The starting design was a 63-residue helical minibinder directed at a CRM domain-containing protein from Bacillales.

Target sequence, which may represent one domain of the protein: MLTGPQKRFLRKEAHGLQPIFQVGKGGVNPNMVSQISDALLARELLKVSVLQNCEVPKEEVAEMLSERTGSELVQLIGRTIILYKESHKNKQIELP

Starting binder sequence: DFFQSLDDFIQFLQNLAENIKRAGDKELFKIVGERQFERFAENNPPDYDRARQALEDFLREIQ

The predicted pose of the binder on its target:
Amino acid sequence: MLTGPQKRFLRKEAHGLQPIFQVGKGGVNPNMVSQISDALLARELLKVSVLQNCEVPKEEVAEMLSERTGSELVQLIGRTIILYKESHKNKQIELP
Amino acid sequence: DFFQSLDDFIQFLQNLAENIKRAGDKELFKIVGERQFERFAENNPPDYDRARQALEDFLREIQ
């Protein structure tokens, strides 16, 4: 569970990142969850965008991704979802 | 619903190559490609050789 200061720190760390996955018309599927999970294991913090043609509300997409990947939802801003998951294998981020 | 066929896996690698052009971070997408190959090959033993060749072609393309 992230604290307020930790979320603020992660939002700052995420500032320069580009979304690396896009959720489109098909919504969230097991392949996407698996791919995002692999990326979180490698980088701990990443962005996912929700395309305009996605029929699932962006808030639901964010919740589904956080839940299914076991990650923390750091922020949903516009149509961009920021996820964080500590990786003991590839720890890269020191939280305050 | 993981990859249903070899063609789906190949399409995934093509999309991954496009993501590298757009977002960068070659190393991240190499890792994702390799882990997804392992998962696909384990679930689809008859396709192992062709999936491995597709992965190797992808890795060569993004170098």
């Amino acid at each position: 569970m992230l604290t307020g200061p930790q979320k603020r720190f992660l939002r700052k760390e995420a500032h320069g990142l580009q979304p690396i996955f896009q959720v489109g018309k098909g919504g969230v599927n097991p392949n996407m969850v698996s791919q995002i999970s692999d990326a979180l294991l490698a980088r701990e913090l990443l962005k996912v965008s929700v395309l305009q043609n996605c029929e699932v509300p962006k808030e639901e997409v964010a919740e589904m991704l956080s839940e299914r990947t076991g990650s923390e939802l750091v922020q949903l801003i516009g149509r961009t979802i920021i996820l964080y998951k500590e990786s003991h294998k590839n720890k890269q981020i020191e939280l305050p | 619903d993981f990859f249903q066929s070899l063609d789906d896996f190949i399409q995934f690698l093509q999309n991954l190559a496009e993501n590298i052009k757009r977002a960068g971070d070659k190393e991240l997408f190499k890792i994702v490609g390799e882990r997804q190959f392992e998962r696909f090959a384990e679930n689809n033993p008859p396709d192992y050789d062709r999936a491995r060749q597709a992965l190797e072609d992808f890795l060569r393309e993004i170098q």

All structures and outcomes described here were computational predictions, not measurements.

The binder lay against the target with its first two helices. In helix 1, F2, F3, F12 and A23 rested on target S34, N31, Q35 and I20, respectively, and D25 in the following loop formed a salt bridge with target R43. In helix 2, L28, F29, I31 and V32 together covered target I20, Q35, A39, A42 and R43. Further along, binder R35 and R39 formed salt bridges with target D38, while Q36 hydrogen-bonded to target S34 and D38. Each candidate was built on, and compared with, the best design so far, termed the baseline.

The first candidate carried N19L in helix 1, where the asparagine only grazed target I20 and Q22. It ranked worse and was discarded. The mutant could not be placed reliably on the target, so no new contacts were available to explain the loss.

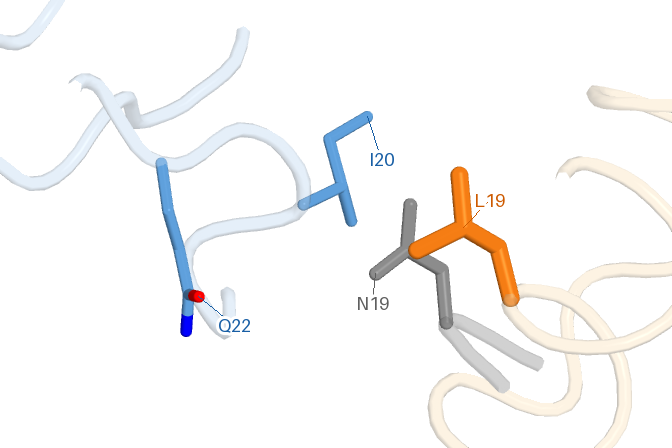
Binder mutation N19L beside target I20 and Q22, with the old side chain in gray, the new one in orange and target residues in blue. Only one of the repeated predictions is pictured each time, with dashes for its possible hydrogen bonds; the text goes by what most predictions agree on, which may be fewer bonds.

L28P replaced a helix 2 leucine that lay against target A39 and R43. The result was a predicted loss, and the leucine stayed. No dependable binding arrangement emerged. Proline lacks a backbone amide hydrogen and restricts the chain, so it may have distorted the helix as well as removing the leucine's packing.

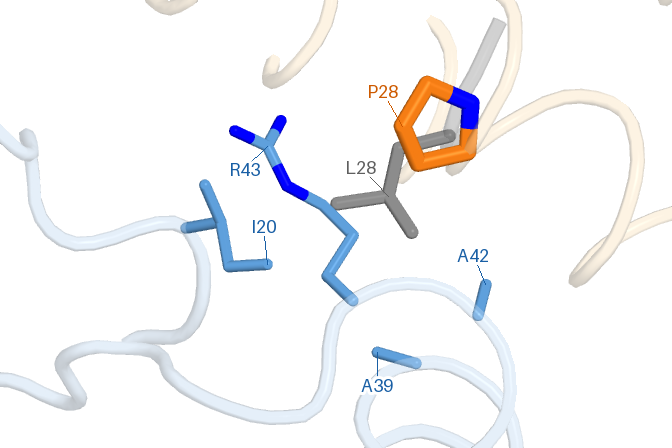
Binder mutation L28P with target I20, A39, A42 and R43.

At the binder's N-terminus, D1P changed an aspartate that made only marginal contact with target P30 and N31. The ranking was essentially unchanged, and the mutation was not adopted. The proline settled against target P30, but this contact at the tip of the chain apparently added little.

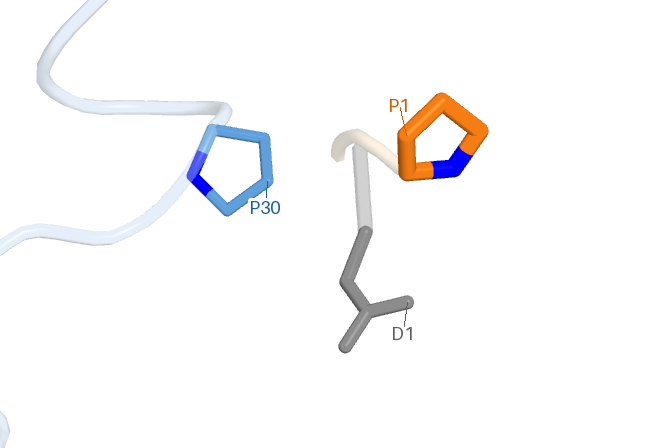
Binder mutation D1P next to target P30.

D25S removed the loop carboxylate that paired with target R43. This candidate ranked worse, leaving the starting design as the baseline. Its position on the target was uncertain, but a plausible cause was the loss of charge attraction, which a short, neutral serine could not supply.

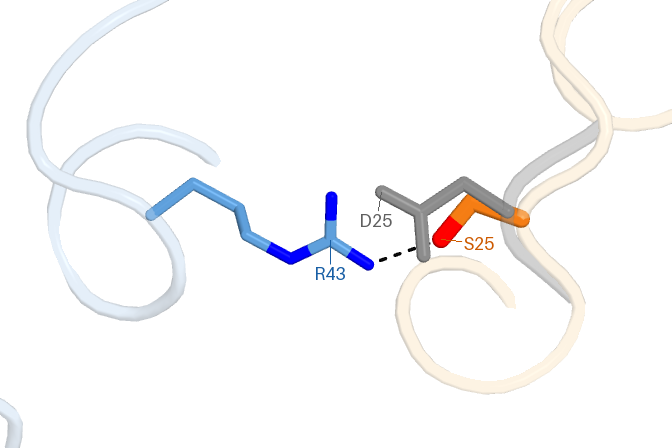
Binder mutation D25S and target R43.

N19Y put a large aromatic side chain in place of the asparagine that brushed target I20 and Q22. It gave a predicted loss and was dropped. The model offered no trustworthy placement of the binder. The ring may have been hard to accommodate beside the target strand, although there were no contacts to confirm this.

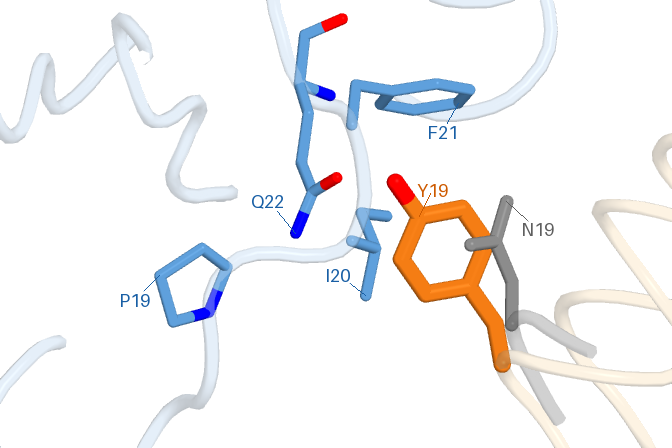
Binder mutation N19Y alongside target P19, I20, F21 and Q22.

R35A shortened a helix 2 arginine that leaned on target D38 and formed a salt bridge with it, while also lying near the positively charged target K89. The candidate ranked better and became the baseline. The alanine scarcely reached D38. Elsewhere, binder N19 gained packing against target I20 and a hydrogen bond to target Q22, and binder F29 lost its contact with target I20. Relief of repulsion from K89, perhaps with a small reseating of the binder, may have outweighed the lost salt bridge, particularly as binder R39 still paired with D38.

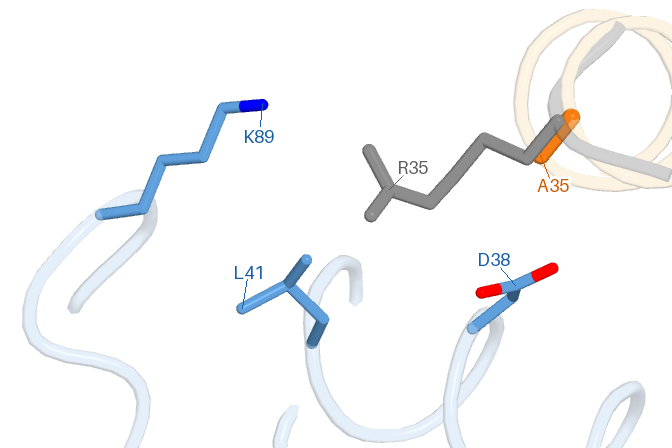
Binder mutation R35A with target D38, L41 and K89.

On the R35A baseline, R39T replaced the arginine that hydrogen-bonded to target S34 and formed a salt bridge with target D38. A large predicted loss followed, and R39 was retained. The variant had no reliably modelled position. Threonine was uncharged and probably too short to reach the same partners, leaving D38 without a compensating charge from the binder. Arginines one helical turn apart thus responded very differently to replacement.

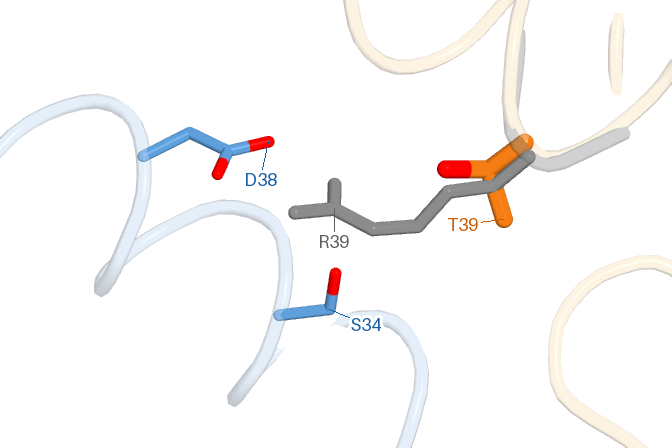
Binder mutation R39T, superimposed on the earlier design's pose, with target S34 and D38.

V32L enlarged a helix 2 valine that, in the baseline, sat against target D38 and A39. The candidate ranked about level and was not carried forward. Leucine kept the same partners, while binder F3 lost its packing against target N31. The site appeared to accept a somewhat larger aliphatic side chain without benefiting from it.

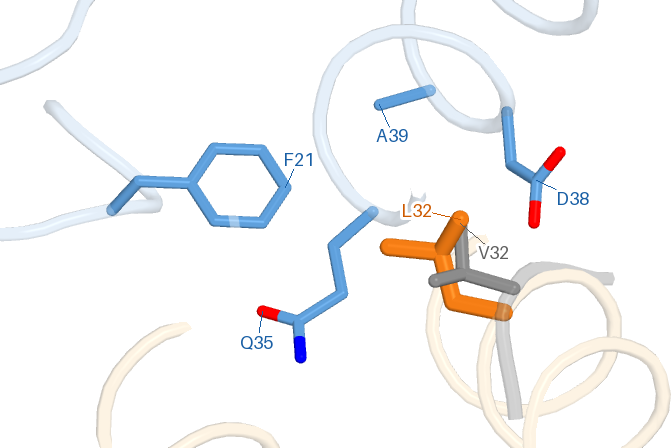
Binder mutation V32L among target F21, Q35, D38 and A39.

In helix 1, L16F exchanged a leucine that hardly reached target F21 for phenylalanine. This produced a large predicted gain, and L16F+R35A became the baseline. The new ring packed against F21, with no accompanying contact changes elsewhere. The likely explanation was that the larger side chain closed a gap and buried nonpolar surface between the aromatic rings.

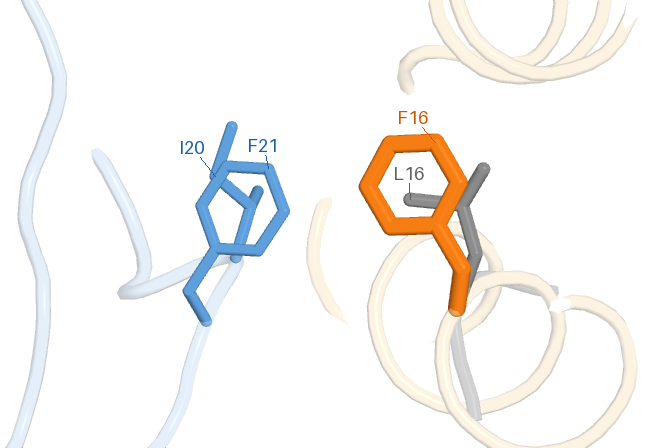
Binder mutation L16F with target I20 and F21.

N19L was then tested on this baseline, in which the asparagine lay against target I20 and hydrogen-bonded both to that residue's backbone and to target Q22. There was no appreciable change in rank, so N19 remained. Leucine gave up the hydrogen bonds but contacted target I20, F21 and Q22, and the binder's own I20 came to rest on target I20. Added nonpolar contact may have offset the lost polar bonds. The same mutation had ranked worse in the starting design, so its effect depended on the surrounding sequence.

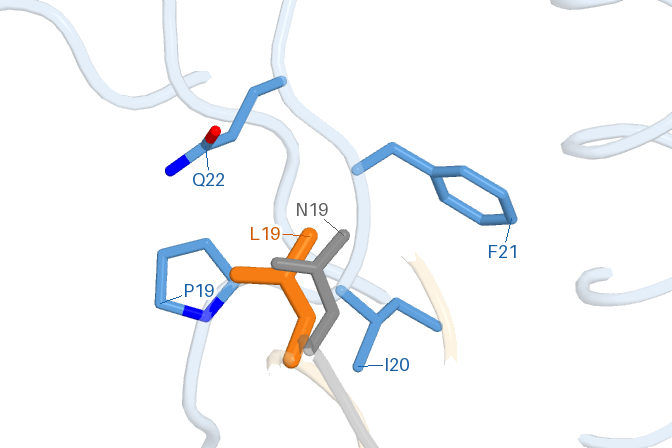
Binder mutation N19L with target P19, I20, F21 and Q22.

F16Y added a hydroxyl to the binder ring that lay against target F21. The candidate ranked far worse and was rejected. Tyrosine still contacted F21, and binder I20 gained contact with target I20, so the contacts alone did not account for the loss. One possibility was that the hydroxyl entered a nonpolar environment, where it gave up water without finding a hydrogen-bond partner.

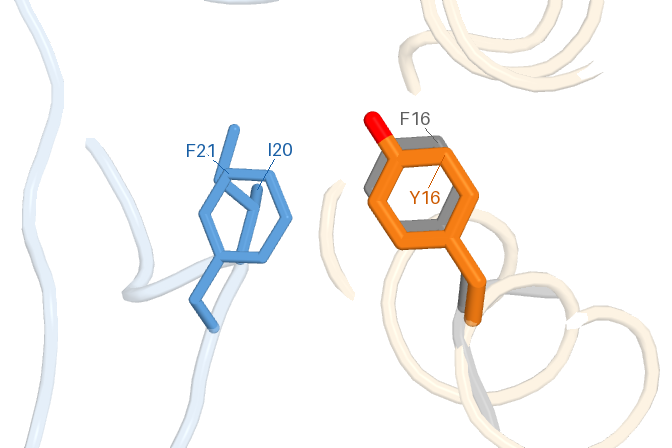
Binder mutation F16Y beside target I20 and F21.

With V32N, a polar amide replaced the valine resting on target D38 and A39. The predicted loss was large, and valine was kept. Asparagine preserved those contacts and even added a hydrogen bond to the backbone of target Q35. Since leucine had been tolerated, polarity was a likelier cause than size: the new bond may not have repaid the cost of burying an amide. Asparagine's low helix propensity could also have contributed.

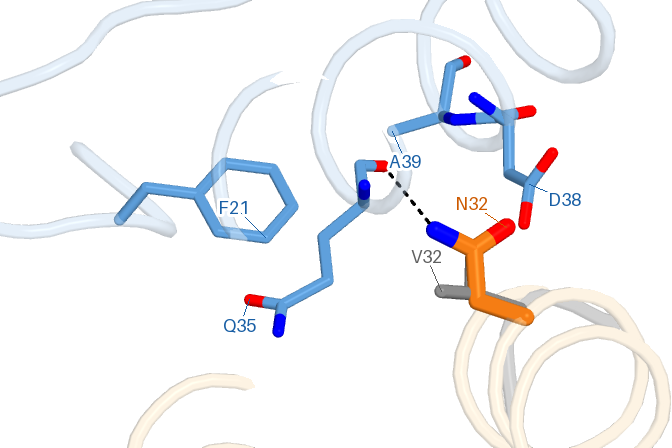
Binder mutation V32N among target F21, Q35, D38 and A39.

D49A altered a helix 3 aspartate that had no persistent contact with the target. Its effect was neutral, and the baseline stood. The alanine likewise stayed clear of the target, consistent with a position outside the interface.

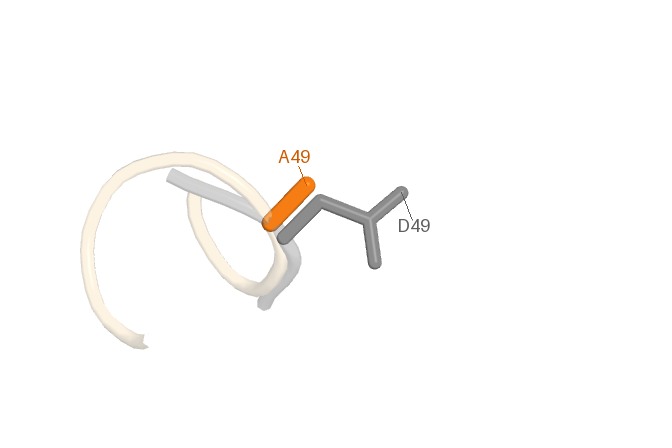
Binder mutation D49A, with no target residue near enough to be drawn.

D25S was repeated in the L16F+R35A background, where the aspartate still formed its salt bridge with target R43. It ranked far worse, and D25 was preserved. Serine hydrogen-bonded to R43, and binder A35 gained contact with target D38. However, binder N19 lost its packing and backbone hydrogen bond with target I20, and the backbone hydrogen bond between binder F3 and target N31 disappeared. Losses in both backgrounds suggested that the negative charge mattered and that a neutral hydrogen bond was a poor substitute.

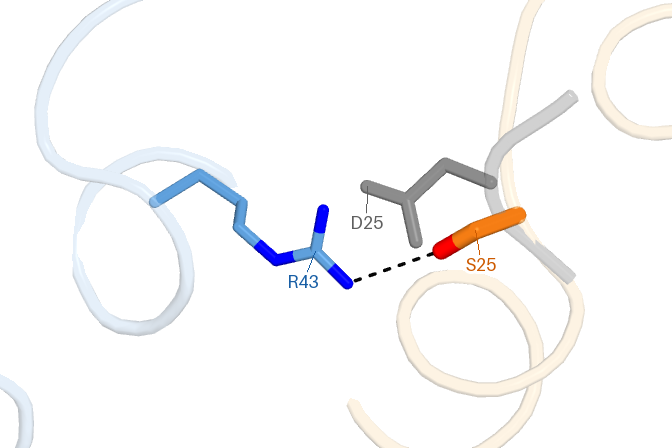
Binder mutation D25S opposite target R43.

F12W introduced a larger ring at the helix 1 position that rested on target Q35. The outcome was a large predicted loss, so F12 stayed. Tryptophan maintained the packing and added a hydrogen bond to Q35, while binder F3 lost its backbone hydrogen bond with target N31. These changes did not clearly explain so large an effect, although the bulkier indole may have disturbed the seating of helix 1.

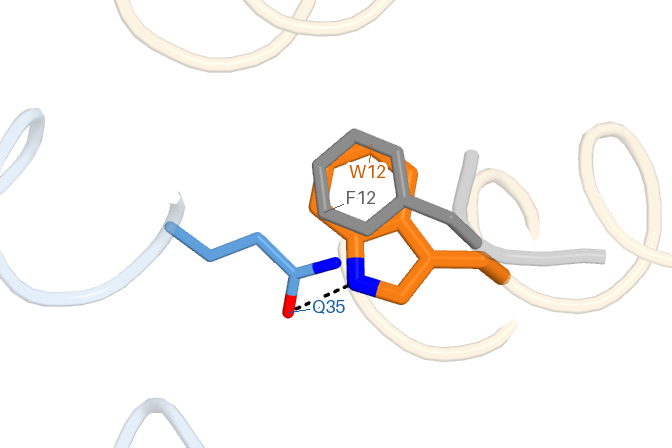
Binder mutation F12W with target Q35.

F2W made the same substitution near the start of helix 1, where the phenylalanine touched target N31 and S34 and shared a backbone hydrogen bond with N31. This candidate ranked on a par with the baseline and was not taken up. Tryptophan retained the backbone bond and the S34 contact, though not the packing against N31. The end of the helix probably had more room for extra bulk than position 12.

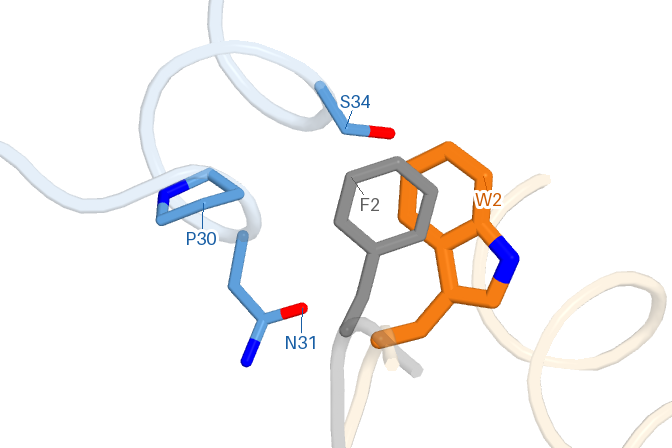
Binder mutation F2W near target P30, N31 and S34.

I20T placed a smaller, more polar residue in binder helix 1, where the isoleucine only skimmed the target's I20. It ranked better and joined L16F and R35A in the baseline. Threonine made no lasting target contact, and the backbone hydrogen bond between binder F3 and target N31 was lost, so the contacts did not explain the gain. The result also argued against attributing earlier losses to that bond alone.

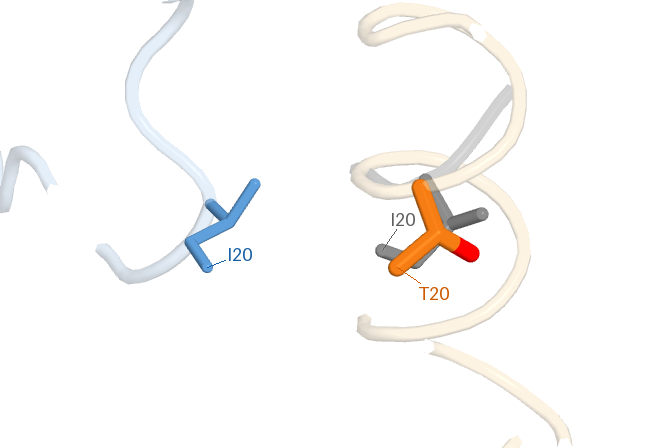
Binder mutation I20T and the target's I20.

L28W substituted tryptophan for the helix 2 leucine that now lay against target R43. The candidate ranked far worse and was set aside. The indole spread across target I20, A39, R43 and L46, and binder F2 and A35 gained contacts with target S34 and D38, respectively. More extensive contact therefore did not mean a better predicted fit. The large ring may have crowded the area beside the salt bridge between binder D25 and target R43, although the contacts did not establish this.

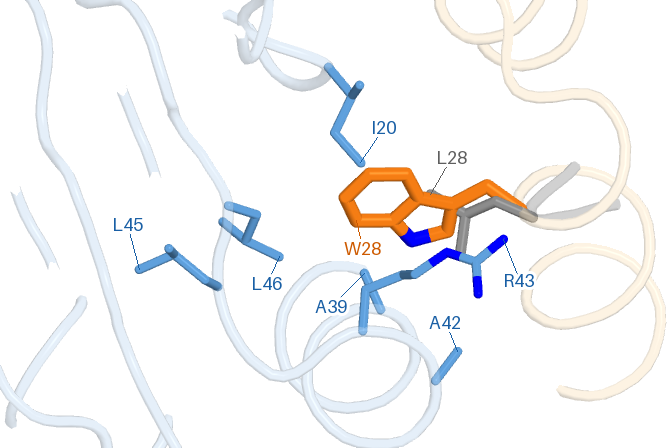
Binder mutation L28W with target I20, A39, A42, R43, L45 and L46.

The best design overall was L16F+I20T+R35A, which ranked far better than the starting design and had a confidently predicted interface.

Final binder sequence: DFFQSLDDFIQFLQNFAENTKRAGDKELFKIVGEAQFERFAENNPPDYDRARQALEDFLREIQ

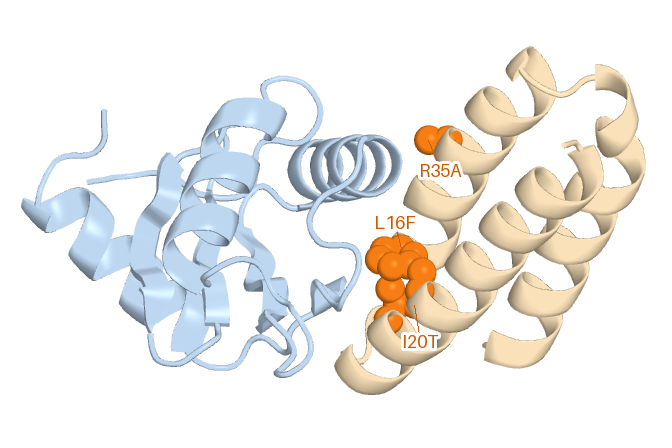
The whole final complex, with the target in pale blue, the binder in pale orange and side chains that differ from the start as orange spheres.

Taken together, the predictions favored a closely fitted nonpolar center bordered by specific polar contacts. In binder helix 1, they favored phenylalanine at position 16, against target I20 and F21, over both leucine and tyrosine, and phenylalanine over tryptophan at position 12, against target Q35. Binder N19 hydrogen-bonded to target Q22 and the backbone of target I20, although leucine ranked about as well once L16F+R35A was present. In helix 2, they favored moderately sized aliphatic residues: leucine at 28 against target R43, and valine or leucine at 32 against target D38 and A39. Binder I31, on target A42, and Q36, bonded to target S34 and D38, also belonged to the final interface but were never varied.

Around this center, the predictions favored aspartate at binder position 25, opposite target R43, and arginine at 39, which kept its hydrogen bond to target S34 in the final model, though not its earlier salt bridge. Alanine was preferred to arginine at 35, near target K89, and threonine to isoleucine at 20, for reasons that remained unclear. The mutations tried at positions 1, 2 and 49 made little difference. The changes predicted to weaken binding, and so to be avoided, were short neutral replacements for D25 or R39, added polarity at 16 or 32, tryptophan at 12 or 28, proline at 28 and, at least in the starting design, tyrosine at 19.